Side-chain swaps in a nanobody against a ribonuclease P protein

The starting design was a 120-residue nanobody (VHH) aimed at the ribonuclease P protein component of an unclassified Spirochaetota bacterium. Every structure and binding outcome here was computed, and none was measured.

Target sequence: MKRVYSLKGKKSYSKVFVKGRKKKGKGVVVFVLKDNTIEETDNQGNIKKIKVGISISKKIGKANKRNLLKRRVRSICHELLNDMNDGLSVIVKPYPESLYMSYSELKSDIEGLFRYTGVINEKS

Starting nanobody: QVKLQQSGGGLVQPGGSLRLSCAASESVISDSTSGWYRQAPGNQRELVATIYFVGRINYADSVKGRFTISRDNAKNTVYLQMNNLEPGDTAVYYCNLRGFGFRGKDVNYWGQGTQVTVSS

Backbone model:
């Protein structure tokens, strides 16, 4: 996932956690905040007004497990990025249950939450 | 508990128009994702249109340019304006209201259904 679409900074994460709406899945919780002030341009000059953050608690496990999980979640979000709607700040926060899920199970869980919350459109 | 009361619908000739309404019993439309779905006999229910809680609107490809979803928060009502109706639009139309994570609850309510028939 390109760095320009990553949610950065403690203040931005706190805003999404406090003011956003959350939906729990099987292995992650997704926080969604409407934010019309996001203005970012990718390397091709296209403007996609979305920020995506990943929050992994130290309680979830050891550093190597947390790093692997973060890489998996980042990869999944990258795969879905082109389908995401504009004007949103989104945090994906895994539970410990996500450590026992395959990549495809984790992607299905995240994608389902994104469709339910409007991060990506519901299939017609 | 929220009740969704649907109205509108009926029999119309091809090329005609109908407006469906879906009134919520409580003031929840502005905080929720609202949608219209339809189901013809023997078929699976399919998405027609959605207004997500963030305000973004999505339409099924088959109805783009002909149908318009809207909401009136003061009346707690979601509408579906259906123009240039075709026989393939014949179905029972259901409104849906779903919310998540705002008041510590997830909710999912359905209206009773409204028949739309487009006679050839």
């Amino acid at each position: 996932m390109k760095r320009v679409y990553s949610l950065k900074g403690k203040k931005s994460y706190s805003k999404v956690f406090v003011k956003g709406r959350k939906k729990k899945g099987k292995g992650v919780v997704v926080f969604v905040l409407k934010d019309n002030t996001i203005e970012e341009t990718d390397n091709q000059g296209n403007i996609k007004k979305i920020k995506v953050g990943i929050s992994i608690s130290k309680k979830i496990g050891k550093a190597n497990k947390r790093n692997l999980l973060k890489r998996r979640v980042r990869s999944i979000c990258h795969e879905l990025l082109n389908d995401m709607n504009d004007g949103l700040s989104v945090i994906v926060k895994p539970y410990p249950e996500s450590l026992y899920m395959s990549y495809s199970e984790l992607k299905s869980d995240i994608e389902g939450l994104f469709r339910y919350t409007g991060v990506i459109n519901e299939k017609s | 508990q929220v009740k969704l009361q649907q109205s509108g619908g009926g029999l119309v000739q091809p090329g005609g128009s109908l407006r469906l309404s879906c009134a919520a019993s409580e003031s929840v439309i502005s905080d929720s994702t609202s949608g219209w779905y339809r189901q013809a006999p023997g078929n699976q229910r399919e998405l027609v249109a959605t207004i997500y809680f963030v305000g973004r609107i999505n339409y099924a490809d088959s109805v783009k340019g002909r149908f318009t979803i809207s909401r009136d928060n003061a009346k707690n009502t979601v509408y579906l304006q259906m123009n240039n109706l075709e026989p393939g639009d014949t179905a029972v139309y259901y409104c849906n209201l779903r919310g998540f994570g705002f008041r510590g609850k997830d909710v999912n309510y359905w209206g009773q259904g409204t028949q739309v028939t487009v006679s050839s």

Residues are numbered sequentially along each chain, without an antibody numbering scheme. The nanobody sat across the target's basic strand at Arg21 to Lys23 and its C-terminal helix and tail. In CDR1, Asp31 formed a salt bridge with target Arg21. In CDR2, Tyr52 lay along the tail, Phe53 met target Arg21 and Val32, and Val54 and Arg56 reached target Lys34, Asn85 and Leu88. In CDR3, Phe100 lay between strand and helix, while Arg98 and Asp106 paired with target Glu122 and Lys23, respectively. Framework residues Tyr37 and Leu47 also touched the tail.

1. Val54→Ile + Phe100→Met was likely detrimental to binding, relative to the starting design. Val54 had rested against target Lys34 and Leu88, and Phe100 against target Arg21 to Lys23, Tyr116 and Thr117. The variant could not be placed reliably, so neither swap could be singled out, and both were dropped.

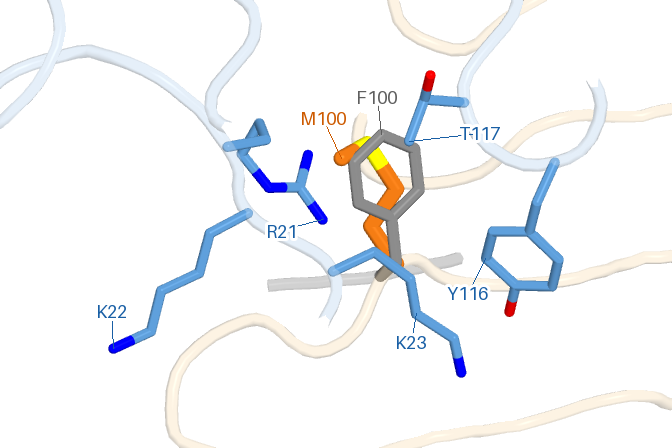
Phe100→Met beside target Arg21, Lys22, Lys23, Tyr116 and Thr117, with the old side chain gray, the new one orange and target residues blue. In every panel, a dashed line is a polar contact in that particular model; the text goes by what most predictions agree on, which may be fewer bonds.

2. In terms of binding, Val54→Ile + Gly55→Asp + Phe100→Met presumably left the nanobody on par with the starting design. The pose shifted: Ile54 met target Val32, Leu88, Thr117 and Gly118, while Met100 lay against only target Lys23. CDR1 gained hydrogen bonds to target Tyr116, but Tyr37 lost target Glu122. Asp55, the sole difference from variant 1, apparently helped the complex settle, though it merely grazed target Lys34. Nothing was kept.

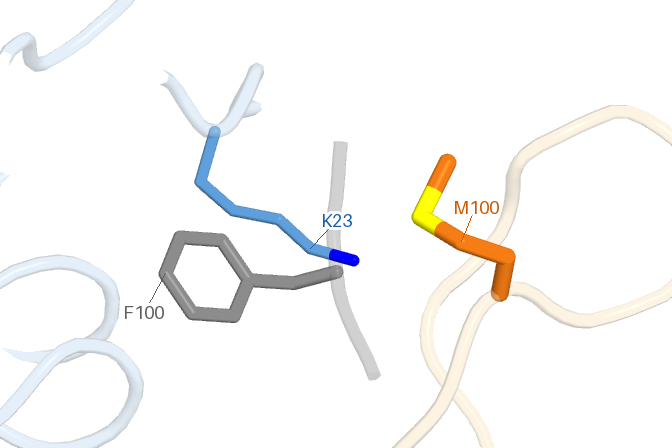
Phe100→Met near target Lys23, with the old binder laid onto the new pose.

3. When Phe102→Ser was made, predicted binding went down. The CDR3 ring had only brushed target Arg21, yet with serine no dependable pose emerged. So faint a contact did not explain the loss, and Phe102 stayed.

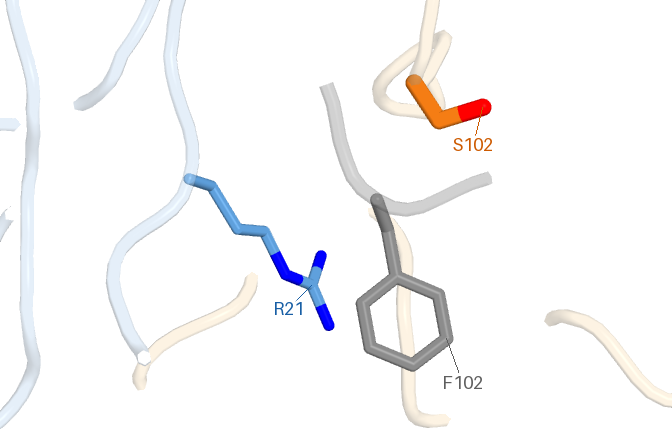
Phe102→Ser near target Arg21, with the variant laid onto the earlier pose.

4. With Phe102→Tyr + Asp106→Glu, modelled binding weakened. One swap added a hydroxyl near target Arg21, and the other lengthened the acid paired with target Lys23. Conservative as both were, they left the placement uncertain, and the starting design remained the working design.

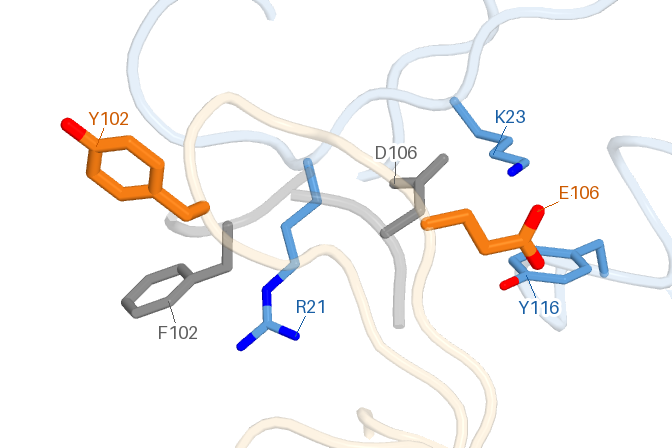
Phe102→Tyr + Asp106→Glu near target Arg21, Lys23 and Tyr116, with the variant laid onto the earlier pose.

5. Val54→Ile + Arg56→Leu + Lys105→Ile was likely beneficial for binding. The pose shifted much as in variant 2, with Ile54 leaving target Lys34 to lie among target Val32, Leu88, Thr117 and Gly118. Leu56 gave up arginine's hydrogen bond to target Asn85 but touched both that residue and Leu88. Position 105 made no steady contact either way. Asp31 and Thr33 gained hydrogen bonds to target Tyr116, while Tyr37 lost target Glu122 and Asp31 lost its backbone hydrogen bond to target Arg21. Covering a hydrophobic patch and removing positive charge near a basic protein may both have helped. All three swaps entered the working design.

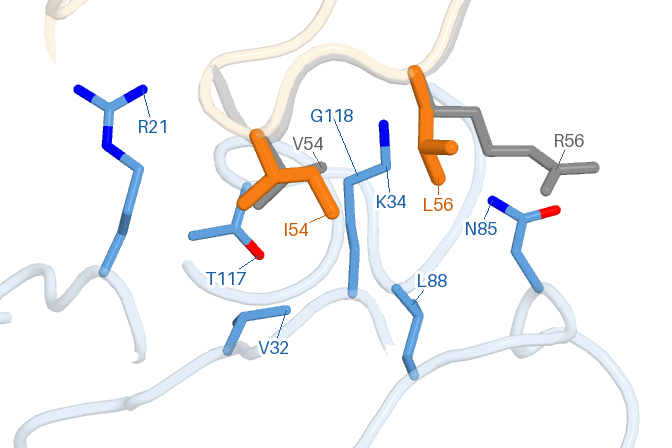
Val54→Ile + Arg56→Leu among target Val32, Lys34, Asn85, Leu88, Thr117 and Gly118, with the old binder laid onto the new pose.

6. For binding, Arg98→Glu presumably made the nanobody far inferior to the working design. Arg98 had leaned on target Tyr116 and formed a salt bridge with target Glu122. The variant had no reliable pose, plausibly because an attracting pair of charges became a repelling one. Arg98 was retained.

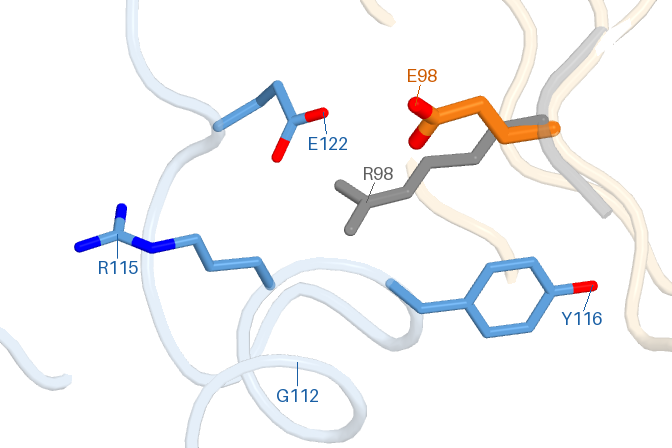
Arg98→Glu near target Arg115, Tyr116 and Glu122, with the variant laid onto the earlier pose.

7. When Tyr52→Arg was made, predicted binding fell sharply. The tyrosine had covered target Thr117, Gly118, Asn121 and Glu122 and hydrogen-bonded to the backbone of the last. Arginine gave no trustworthy placement, suggesting that a flexible, charged chain could not replace the ring. It was discarded.

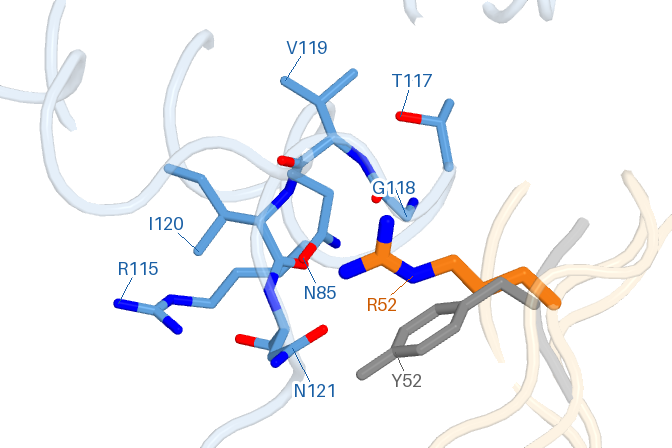
Tyr52→Arg near target Thr117, Gly118, Ile120 and Asn121, with the variant laid onto the earlier pose.

8. With Tyr52→Glu, modelled binding weakened greatly, and again the pose was unresolved. Since both charges fared badly, the likelier cause was the loss of tyrosine's fit along the target's tail. Tyr52 stayed.

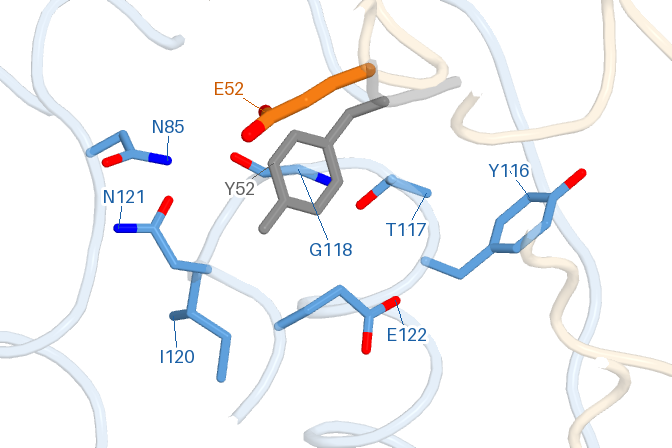
Tyr52→Glu near target Thr117, Gly118, Asn121 and Glu122.

9. Gly99→Leu + Gly104→Ser was likely beneficial for binding. Leu99 only skimmed target Tyr116, as the glycine had, and Ser104 lost a faint touch on target Gly25 and Lys26. Elsewhere, Phe53 gained contact with target Lys23. Replacing glycines may have steadied CDR3, but the contacts explained little and neither swap could be credited alone. Both were carried forward.

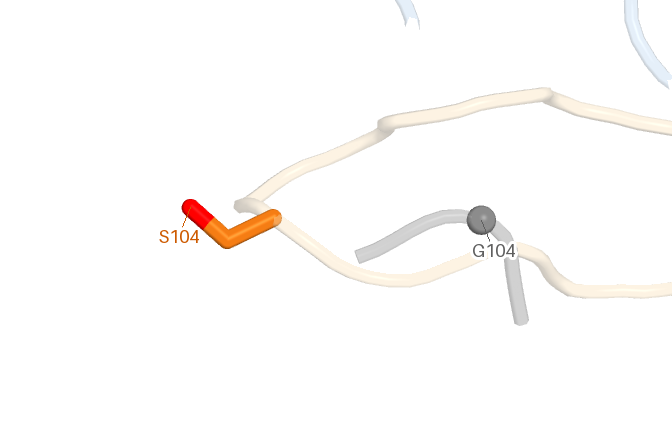
Gly104→Ser with the old binder laid onto the new pose and no target residue close enough to draw.

10. In terms of binding, Asp106→Glu presumably made the nanobody superior to the working design. By now Asp106 had no steady partner on the target. The longer glutamate just reached target Tyr116, and Arg98 gained a backbone hydrogen bond to that residue, so the benefit may have been partly indirect. The swap was kept, having fared differently in variant 4, where it came with Tyr102 on the starting design.

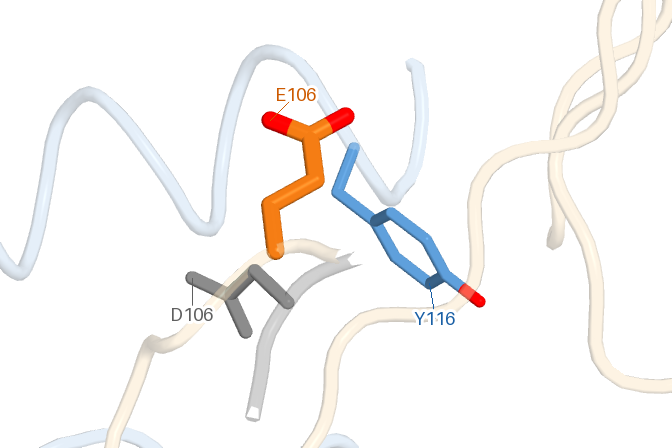
Asp106→Glu beside target Tyr116.

11. When Phe100→Met was made alone, predicted binding went up. Phe100 had touched target Lys23, Leu113 and Tyr116, with a backbone hydrogen bond to the last. Met100 kept that bond, stayed against target Lys23 and Tyr116, and added a backbone hydrogen bond to Lys23. Its flexible side chain perhaps let the loop sit closer to the strand. The swap joined the working design, although it had brought no gain in the combinations of variants 1 and 2.

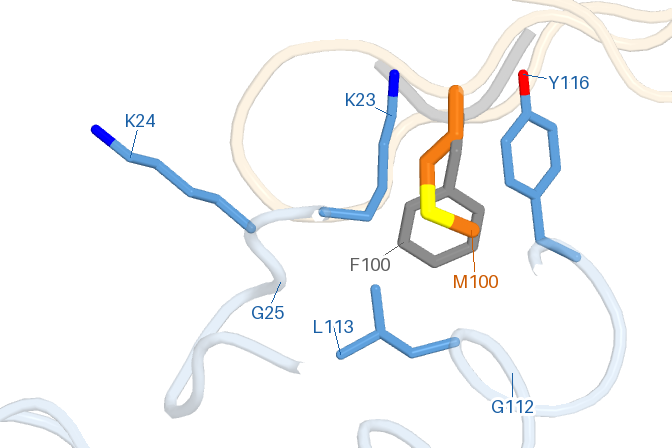
Phe100→Met among target Lys23, Lys24, Leu113 and Tyr116.

12. With Arg98→Val, modelled binding weakened greatly. Valine preserved the packing and backbone hydrogen bond with target Tyr116 but could not pair with target Glu122. Tyr52 and Asn58 also lost packing along the target's tail. Together with variant 6, this suggested that the salt bridge held the tail in place, and Arg98 stayed.

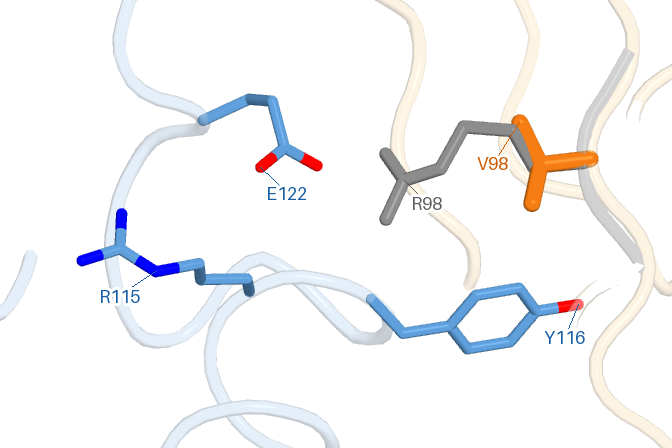
Arg98→Val near target Arg115, Tyr116 and Glu122.

13. Tyr52→His + Gly101→Arg was likely very detrimental to binding. Histidine put a smaller ring against the target's tail, while arginine brought positive charge to where Gly101 had grazed target Lys24. Either could have caused the lack of a credible pose, and both were dropped.

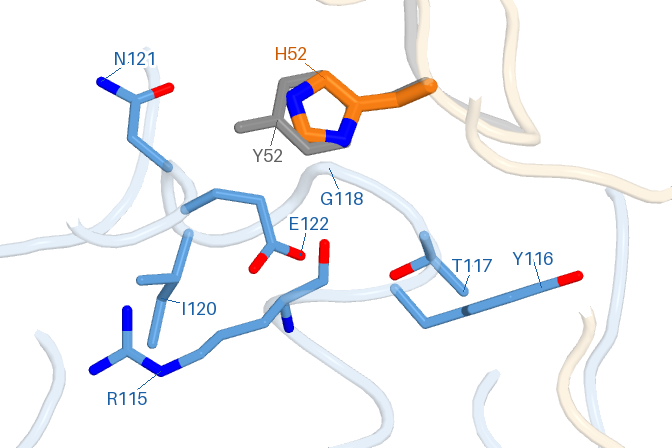
Tyr52→His near target Thr117, Gly118, Asn121 and Glu122.

14. For binding, Thr33→Ile + Asn58→Leu presumably made the nanobody far inferior to the working design. Ile33 still touched target Tyr116 but had no hydroxyl to bond to its backbone, and Leu58 lost asparagine's contact with target Asn121. Leu47 and Tyr52 also lost part of their hold. Polar groups seemed to suit this edge, though the two effects were not separated. Neither swap was kept.

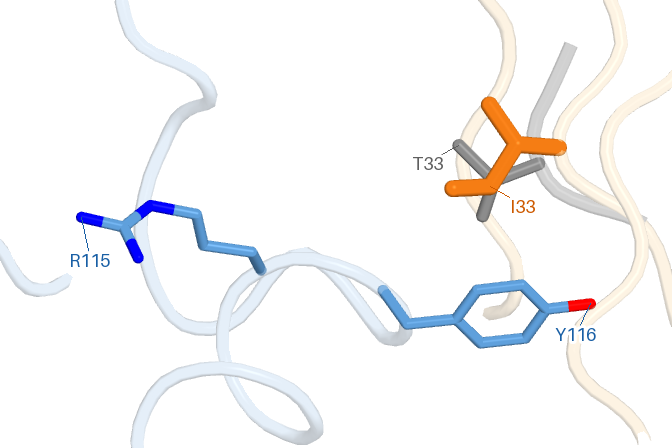
Thr33→Ile beside target Arg115 and Tyr116.

15. When Tyr52→Leu was made, predicted binding dropped steeply, and no convincing pose remained. Hydrophobic bulk alone was apparently not enough. Like the other replacements here, leucine lacked tyrosine's combination of a broad ring and a hydroxyl able to reach the backbone of target Glu122. Tyr52 was retained.

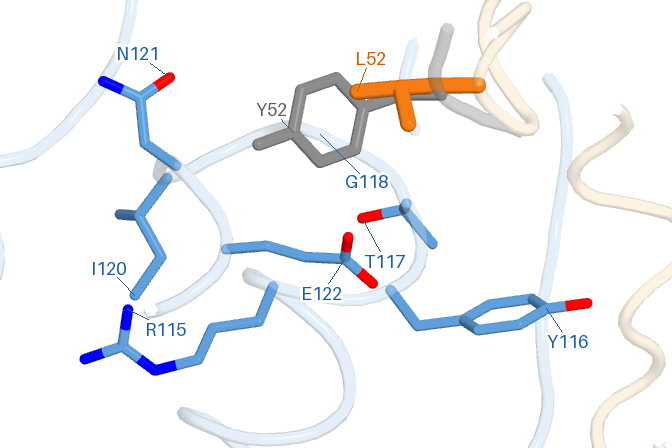
Tyr52→Leu near target Thr117, Gly118, Asn121 and Glu122.

16. With Leu56→Arg + Met100→Leu, modelled binding weakened greatly. Arg56 gained a hydrogen bond to the backbone of target Asp86 but left target Leu88, and Asn58 lost target Asn121. Leu100 reproduced methionine's contacts with target Lys23 and Tyr116. That cast suspicion on position 56, although a poorer fit at 100 could not be excluded. Both swaps were discarded.

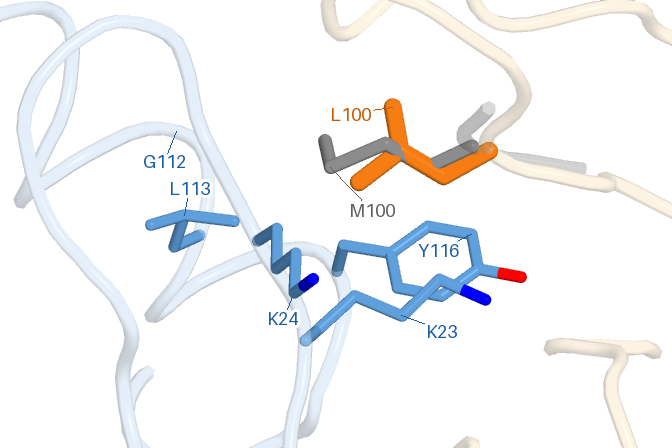
Met100→Leu among target Lys23, Leu113 and Tyr116.

17. Arg103→Gly was likely neutral for binding. Arg103 had formed a salt bridge with target Glu97 while lying against target Lys26, whereas glycine only brushed target Gly25 and Lys26. Arg98 also lost its packing with target Tyr116. The salt bridge seemed dispensable, perhaps because the neighboring lysine offset its attraction. The working design kept Arg103.

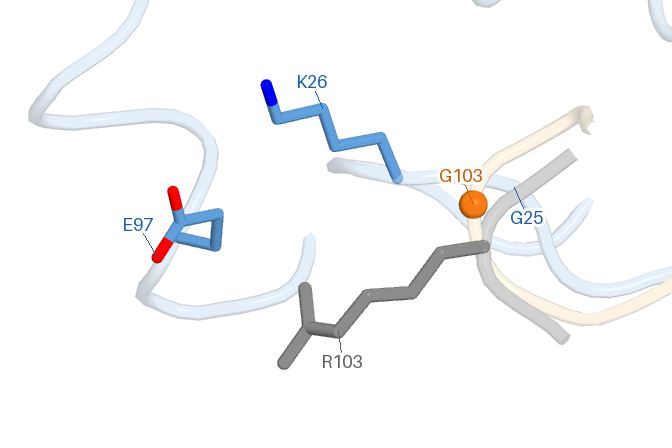
Arg103→Gly near target Gly25, Lys26 and Glu97.

18. In terms of binding, Gly55→Asp + Ser104→Gly presumably made the nanobody superior to the working design. Ser104 had by then acquired hydrogen bonds to target Asp109 and the backbone of target Lys26, which glycine traded for light contact with target Lys24 to Lys26. Glu106 settled against target Tyr116, while the charge of Arg103 came close to that of target Lys26. Asp55 only grazed target Lys34, though its negative charge may have suited that lysine. The contacts did not clearly explain the gain, and both swaps were kept.

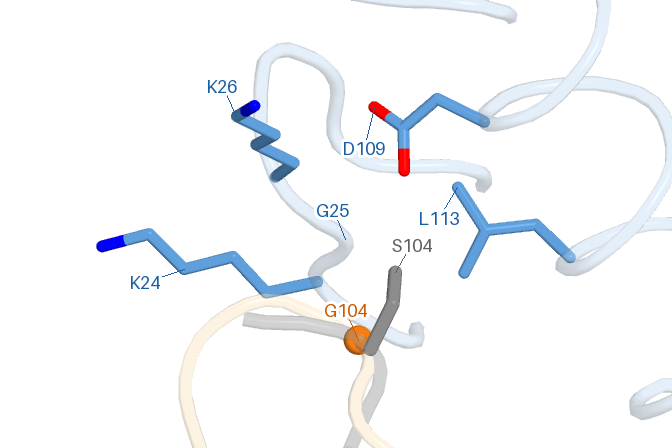
Ser104→Gly near target Lys24, Gly25, Lys26 and Asp109.

The best design overall was variant 18, predicted to bind far better than the start and with a confidently modelled interface. It carried Val54→Ile + Gly55→Asp + Arg56→Leu + Gly99→Leu + Phe100→Met + Lys105→Ile + Asp106→Glu.

Final nanobody: QVKLQQSGGGLVQPGGSLRLSCAASESVISDSTSGWYRQAPGNQRELVATIYFIDLINYADSVKGRFTISRDNAKNTVYLQMNNLEPGDTAVYYCNLRLMGFRGIEVNYWGQGTQVTVSS

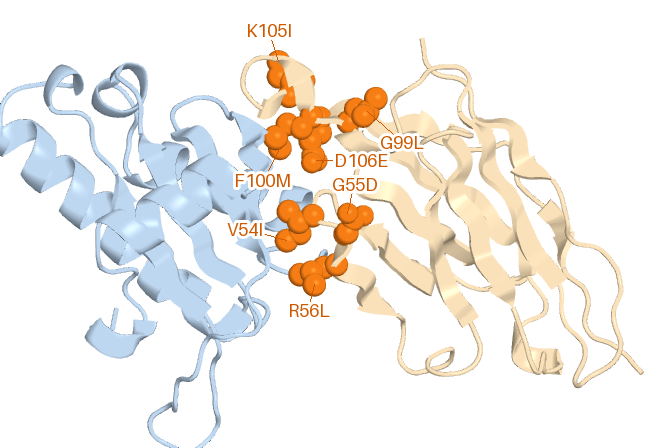
The whole final complex, with the target pale blue, the binder pale orange and side chains that differ from the start as orange spheres.

The predictions favored a binder that held the target's C-terminal helix and tail through Tyr52 and Arg98. Position 52 wanted tyrosine's ring and hydroxyl, and position 98 a long, positive side chain for target Glu122. Target Tyr116 was the hub, engaged by Asp31, Thr33, Arg98, Met100 and Glu106. Flexible methionine at 100 and the longer acid at 106 each helped as single swaps in the shifted pose, while Asp31 and Phe53 held target Arg21.

With less certainty, because the swaps came in groups, the predictions favored hydrophobic Ile54 and Leu56 over target Val32 and Leu88, an acid at 55 near target Lys34, and polar Thr33 and Asn58. They argued against replacing Tyr52 or Arg98, shrinking Phe102 to serine, or making 33 and 58 hydrophobic together. Polar contacts at 103 and 104 appeared expendable, so they were not worth pursuing at the cost of the hold on the helix and tail.